Researcher: The target is a rhodanese domain-containing protein from Psittacicella: MSRLQQVKTISIQEVTKLLDENANICLFDMRTEDEYIAAHIPGAVHLTAENFHEEAEHFDENTMIIFYCYRGNASKVQALDLMAQGVENVYSMDGGITAWAKEGYQLVTG

The starting minibinder is: RSDIEVLTLEEVIESIIEDLNEAYEEDRISKEEAFEMFVRESFPIAGAMPNSKFLELIVETVREKLGL

This is the structural model for those sequences.
């Protein structure tokens, strides 16, 4: 009923671990299509309404929905919105792709 | 500290303000440029995803606190 509005954040180290384990996650890149094509986190889906709905058809109660953006700010707002709508297993990746790249983690094109 | 943290709305806003104030020193972009990127990323799917009642409030609060 009455709930504090909250956002869950997740570290880039944990995201790397989840990807390595082939965990039940869905990773969305909130940046522009051109930025996504130029470089994105392996396995990430470019966030569009169509892509979100397509991926959402396969979500279950255990699917971790993870958003990232350039610096980790817009993704917090997106995650907050979904939490407010009752989607509980949603996270914002801290530091965004900027932190990911600064730590030297893998990026892919396409 | 750790792999997963929980932030309140106030903590989210504070986190955004802190990051945008530091963006120039780390990425050589002005606070205004960093704020504009934040806004652009926050709205690119507004018509495709349910509109957030928090989005406009957060954006205005951050803008005011940054002095923009």

Modeller: All structures and binding effects here are computed estimates, untested by experiment.

Researcher: Binder F54 rests against target Q5, L80 and A84, and binder L55 against target V77. Which way does binding move with F54E and L55M?

Modeller: Predicted binding deteriorates. M55 keeps target V77 and adds D81, but E54 only grazes target Q5 and L80. A carboxylate probably suits this largely nonpolar patch poorly.

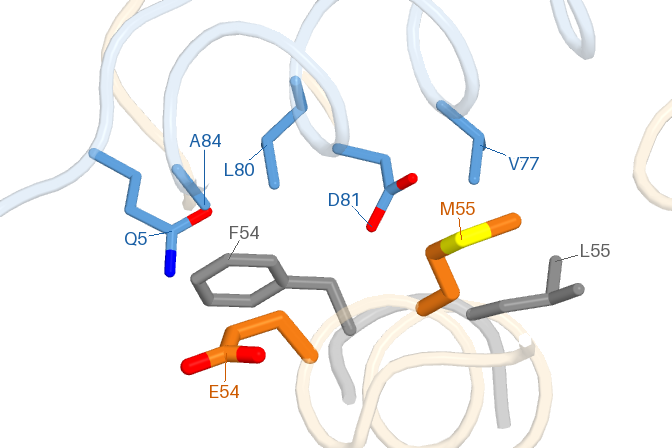
F54E and L55M near target Q5, V77, L80 and A84, with old side chains gray, new ones orange and target residues blue. These views use one predicted model apiece and draw its polar contacts as dashes; a bond that most other predictions lack is treated as absent in the text.

Researcher: Binder I4 touches target I10 and Y91, while binder F38 covers target N73, A74 and V77. Are I4Q and F38A likely to reinforce the interaction?

Modeller: No, it is likely undermined severely. Q4 loses target Y91, and A38 hardly reaches the target. Both mutations remove hydrophobic surface, so either could be responsible.

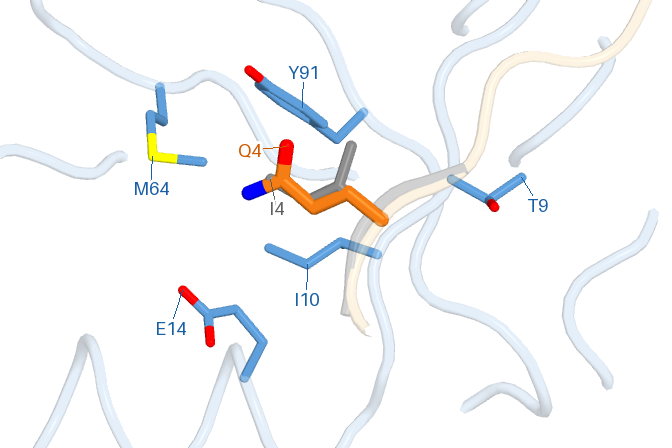
I4Q beside target I10 and Y91.

Researcher: Are S15Q, E41F and S52H expected to increase affinity? S15 skims target N73 and K76. E41 contacts target C69 and hydrogen-bonds to the Y70 backbone, and S52 hydrogen-bonds to target D81.

Modeller: No, a large decrease is expected. Q15 meets target K76 and F41 leans on target Y70, but both hydrogen bonds disappear, which probably outweighs that packing.

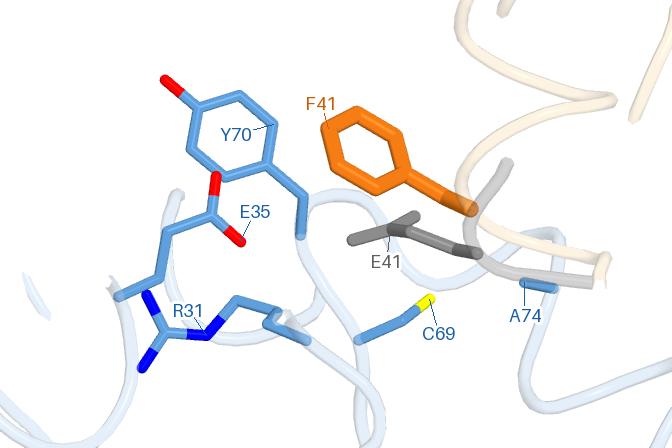
E41F beside target E35, C69 and Y70.

Researcher: In the first helix, V12 touches target V7 and K76, and I16 touches target N73. Is the V12Y, I16Q variant worth pursuing?

Modeller: No, it is predicted to bind far worse. It has no reliable bound arrangement, so crowding by the bulky tyrosine is only a guess.

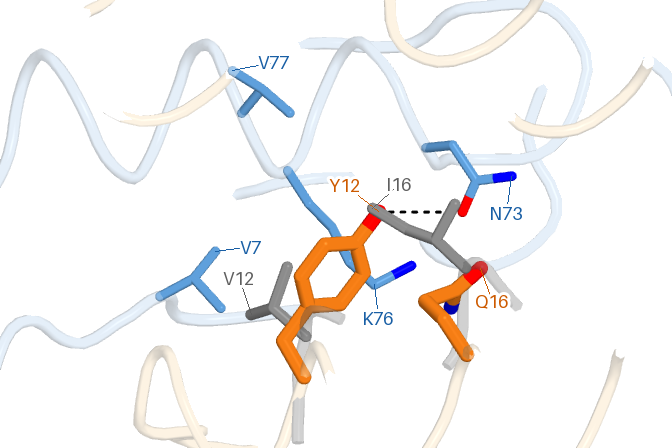
V12Y and I16Q with target V7, N73 and K76.

Researcher: In the second helix, M37 lies against target Y70 and I45 against target L47. How does binding shift with M37R and I45L?

Modeller: Predicted binding improves, making this variant the incumbent. R37 keeps target Y70, despite the positive R71 nearby, and L45 moves onto target T48 and A49. Leucine's shape may fit better, though neither mutation is isolated.

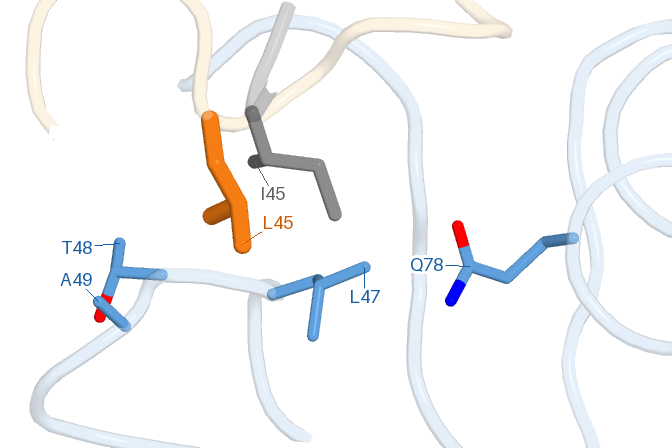
I45L among target L47, T48, A49 and Q78.

Researcher: Would L9M, V12I and L55P reinforce the interaction? L9 shares a backbone hydrogen bond with target Q5, V12 now touches target K76 and L80, and L55 meets target V77 and D81.

Modeller: Yes, the prediction is a reinforced interaction, and all three carry forward. M9 trades target Q5 for L80, I12 adds target V7, and P55 keeps the leucine's partners. Fuller hydrophobic packing may explain the gain.

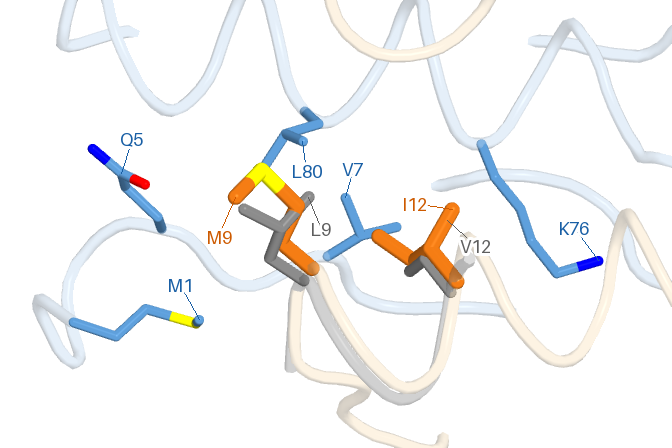
V12I and L9M near target Q5, V7, K76 and L80.

Researcher: T8 brushes target Q5 and Q6, and D27 forms a salt bridge with target R71. Should T8S and D27Q raise affinity?

Modeller: No, a decrease is expected. S8 remains peripheral, while neutral Q27 gives up the salt bridge, the likelier cause.

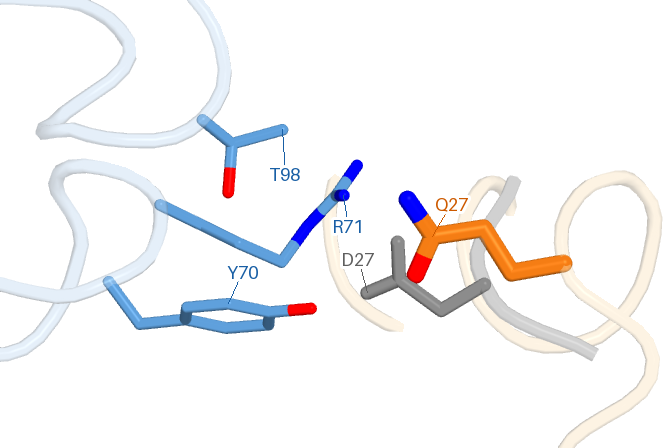
D27Q beside target Y70 and R71.

Researcher: Is a variant with E5L, R37M, E41Y and L45H worth pursuing? E5 pairs backbones with target T9, R37 and E41 engage target Y70, and L45 covers target L47, T48 and A49.

Modeller: No, modelled binding is much worse. L5 and M37 keep those partners. Y41 hydrogen-bonds to target E35 instead of the Y70 backbone, and H45 retains only target L47. The displaced bond and reduced packing may both hurt.

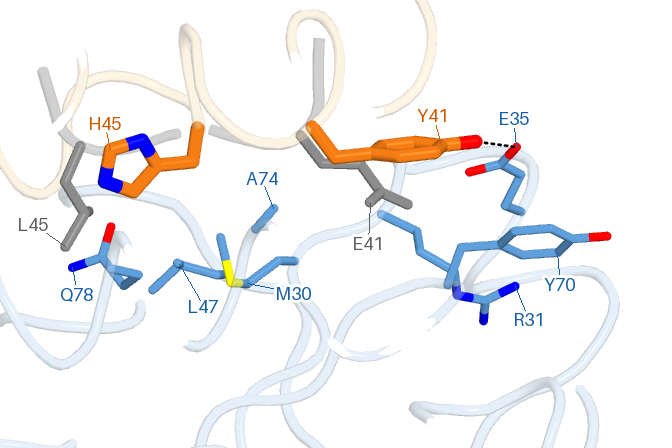
E41Y and L45H near target R31, E35, L47 and Y70.

Researcher: L20 scarcely reaches target N73, while F54 sits on target Q5, L80, D81 and A84. Which way do L20Q and F54Y move binding?

Modeller: Predicted binding is about the same, so the incumbent stays. Q20 remains marginal, and Y54 keeps all those contacts except target Q5, suggesting that either aromatic ring serves.

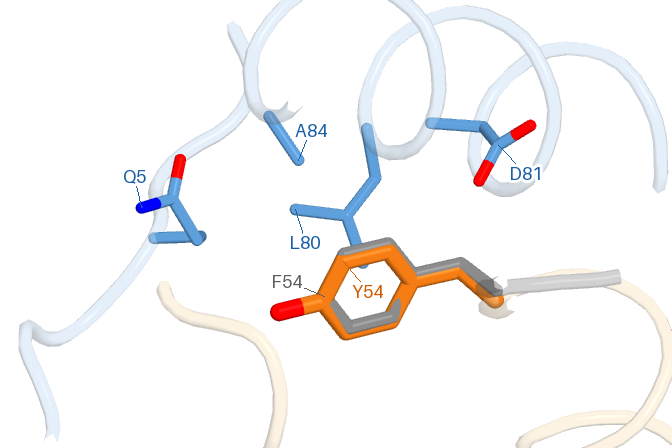
F54Y against target Q5, L80, D81 and A84.

Researcher: D3 hydrogen-bonds to target S11, V6 touches target Q6, and S52 bonds to target D81. Are D3P, V6R and S52P likely to strengthen the interaction?

Modeller: No, it is predicted to weaken. P3 keeps the backbone pairing with target S11 but loses a second bond, and P52 loses its bond too. R6 approaches the similarly charged target K8. Each could contribute.

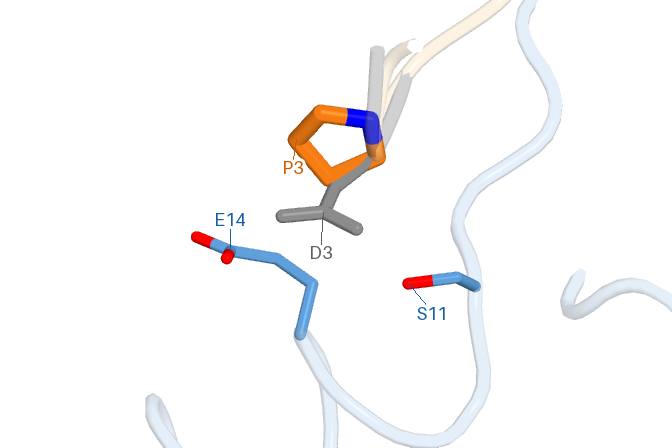
D3P beside target S11 and E14.

Researcher: E26 contacts target R71 and forms a salt bridge with target K102, while I58 rests on target V77. Is higher affinity expected from E26D and I58E?

Modeller: No, a steep drop is expected. D26 switches its salt bridge to target R71, and E58 makes no lasting contact. Placing a charge beside the target's valine is plausibly the greater cost.

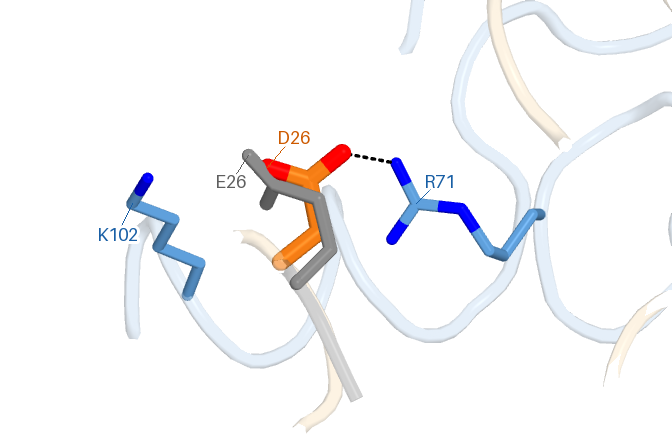
E26D with target R71 and K102.

Researcher: Are I4V, R40I and M49W worth pursuing? I4 lies on target I10 and Y91, R40 grazes target T32, and M49 skims target L82 and Q85.

Modeller: No, this variant is predicted to bind worse. V4 keeps both partners, I40 stays marginal, and W49 settles against target F52 and Q85. The contacts don't explain the decline.

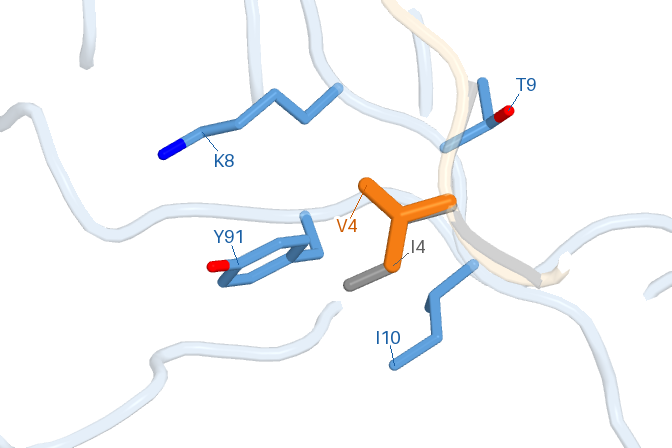
I4V beside target I10 and Y91.

Researcher: I12 touches target V7, K76 and L80, F38 covers target N73, A74 and V77, and E41 bonds to target Y70. Where do I12L, F38D and E41R take binding?

Modeller: Computed binding deteriorates. L12 adds target V77, D38 forms a backbone bond with target A74, and R41 pairs with negative target E35. These gains apparently cannot replace the ring's packing and the bond to Y70.

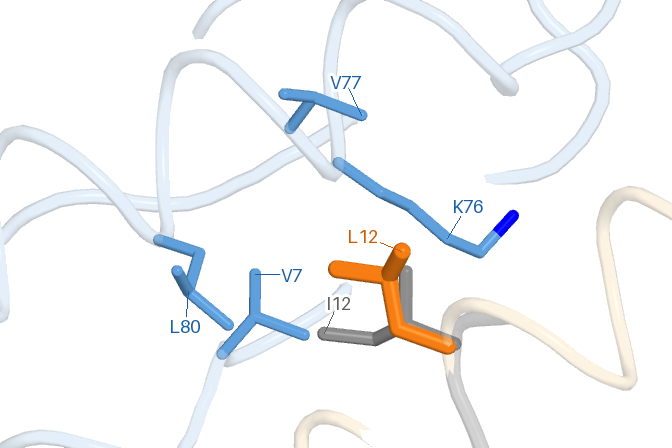
I12L among target V7, K76, V77 and L80.

Researcher: Might S15H and E41L reinforce the interaction? S15 lightly contacts target N73 and K76, and E41 meets target C69 and Y70.

Modeller: No, it is predicted to be badly undermined. H15 stays peripheral, and L41 touches target Y70 without bonding to its backbone. Every replacement of E41 so far loses that bond, suggesting it matters, although none comes alone.

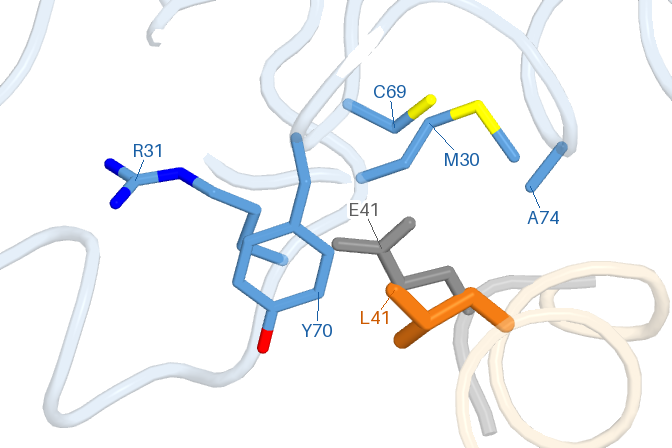
E41L beside target C69 and Y70.

Researcher: Should E5I, S15E, D27E and P44V increase affinity? E5 pairs with the target's T9 backbone, S15 brushes target K76, D27 bridges to target R71, and P44 touches target M30 and L47.

Modeller: Yes, an increase is expected, and all four join the incumbent. E15 gains a salt bridge with target K76, despite negative D94 nearby. I5 keeps the pairing and adds a backbone bond to target T9, E27 keeps its bridge, and V44 retains target L47. The new charge pair and isoleucine's preference for strands may both help.

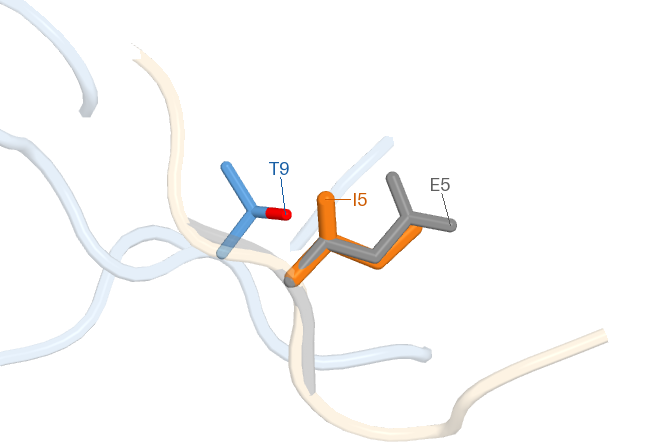
E5I beside target T9.

Researcher: A23 has no stable partner, M49 now touches target L82, and F54 covers target L80, D81 and A84. Is the A23E, M49E, F54V variant worth pursuing?

Modeller: No, its predicted binding is worse. E23 gains a salt bridge with target R71, but E49 leaves target L82, and V54 loses target A84 and a backbone bond to D81. Those losses probably outweigh the bridge.

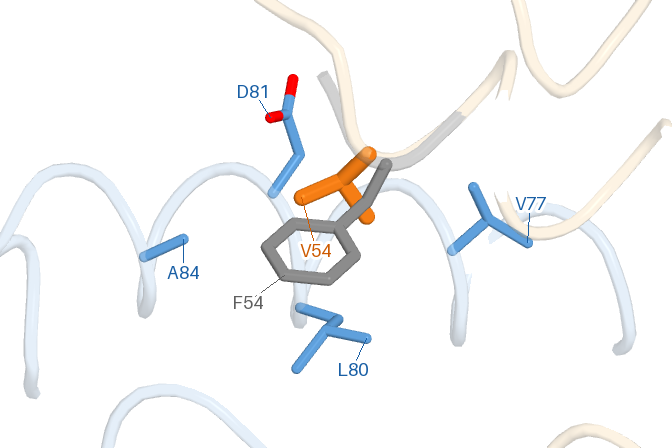
F54V near target L80, D81 and A84.

Researcher: How does binding respond to I4E, I16T and M49E? I4 contacts target I10 and Y91, I16 target N73, and M49 target L82.

Modeller: Modelled binding deteriorates. T16 keeps its partner, while E49 loses target L82. E4 hydrogen-bonds to target Y91 but leaves I10, and binder D3 detaches from target S11 and E14, suggesting that the strand's end loosens.

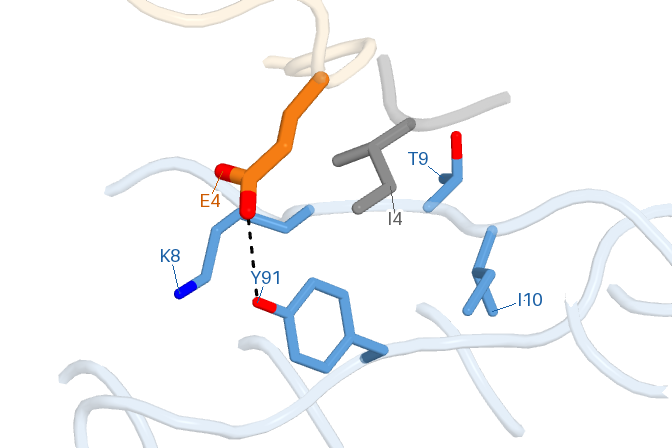
I4E near target K8, I10 and Y91.

Researcher: Which design is best overall?

Modeller: The incumbent carrying E5I, L9M, V12I, S15E, D27E, M37R, P44V, I45L and L55P has a confidently modelled interface and is predicted to bind far better than the start. Its sequence is: RSDIIVLTMEEIIEEIIEDLNEAYEEERISKEEAFERFVRESFVLAGAMPNSKFPELIVETVREKLGL

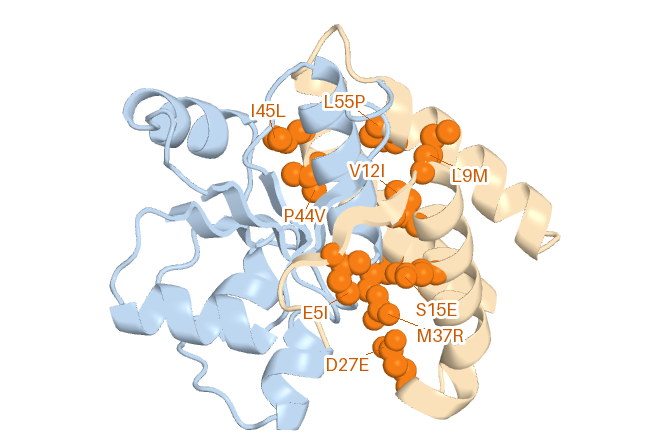
The final complex, with the target pale blue, the binder pale orange and side chains differing from the start as orange spheres.

Researcher: What does this target want from a binder?

Modeller: The predictions favor a strand whose backbone pairs with target V7 and T9, with binder I4 covering target I10 and Y91. They favor hydrophobic side chains at binder positions 9, 12, 45 and 58, and aromatic rings at 38 and 54, around target V77, L80 and the L47 to A49 stretch. Acidic side chains at binder 15, 19 and 27 suit target K76 and R71, while binder E41 and S52 supply hydrogen bonds to target Y70 and D81.

They disfavor losing those bonds, shrinking the rings, or placing charges at binder 4, 38, 54 or 58. Because every variant combines mutations, each preference for a single position remains an inference.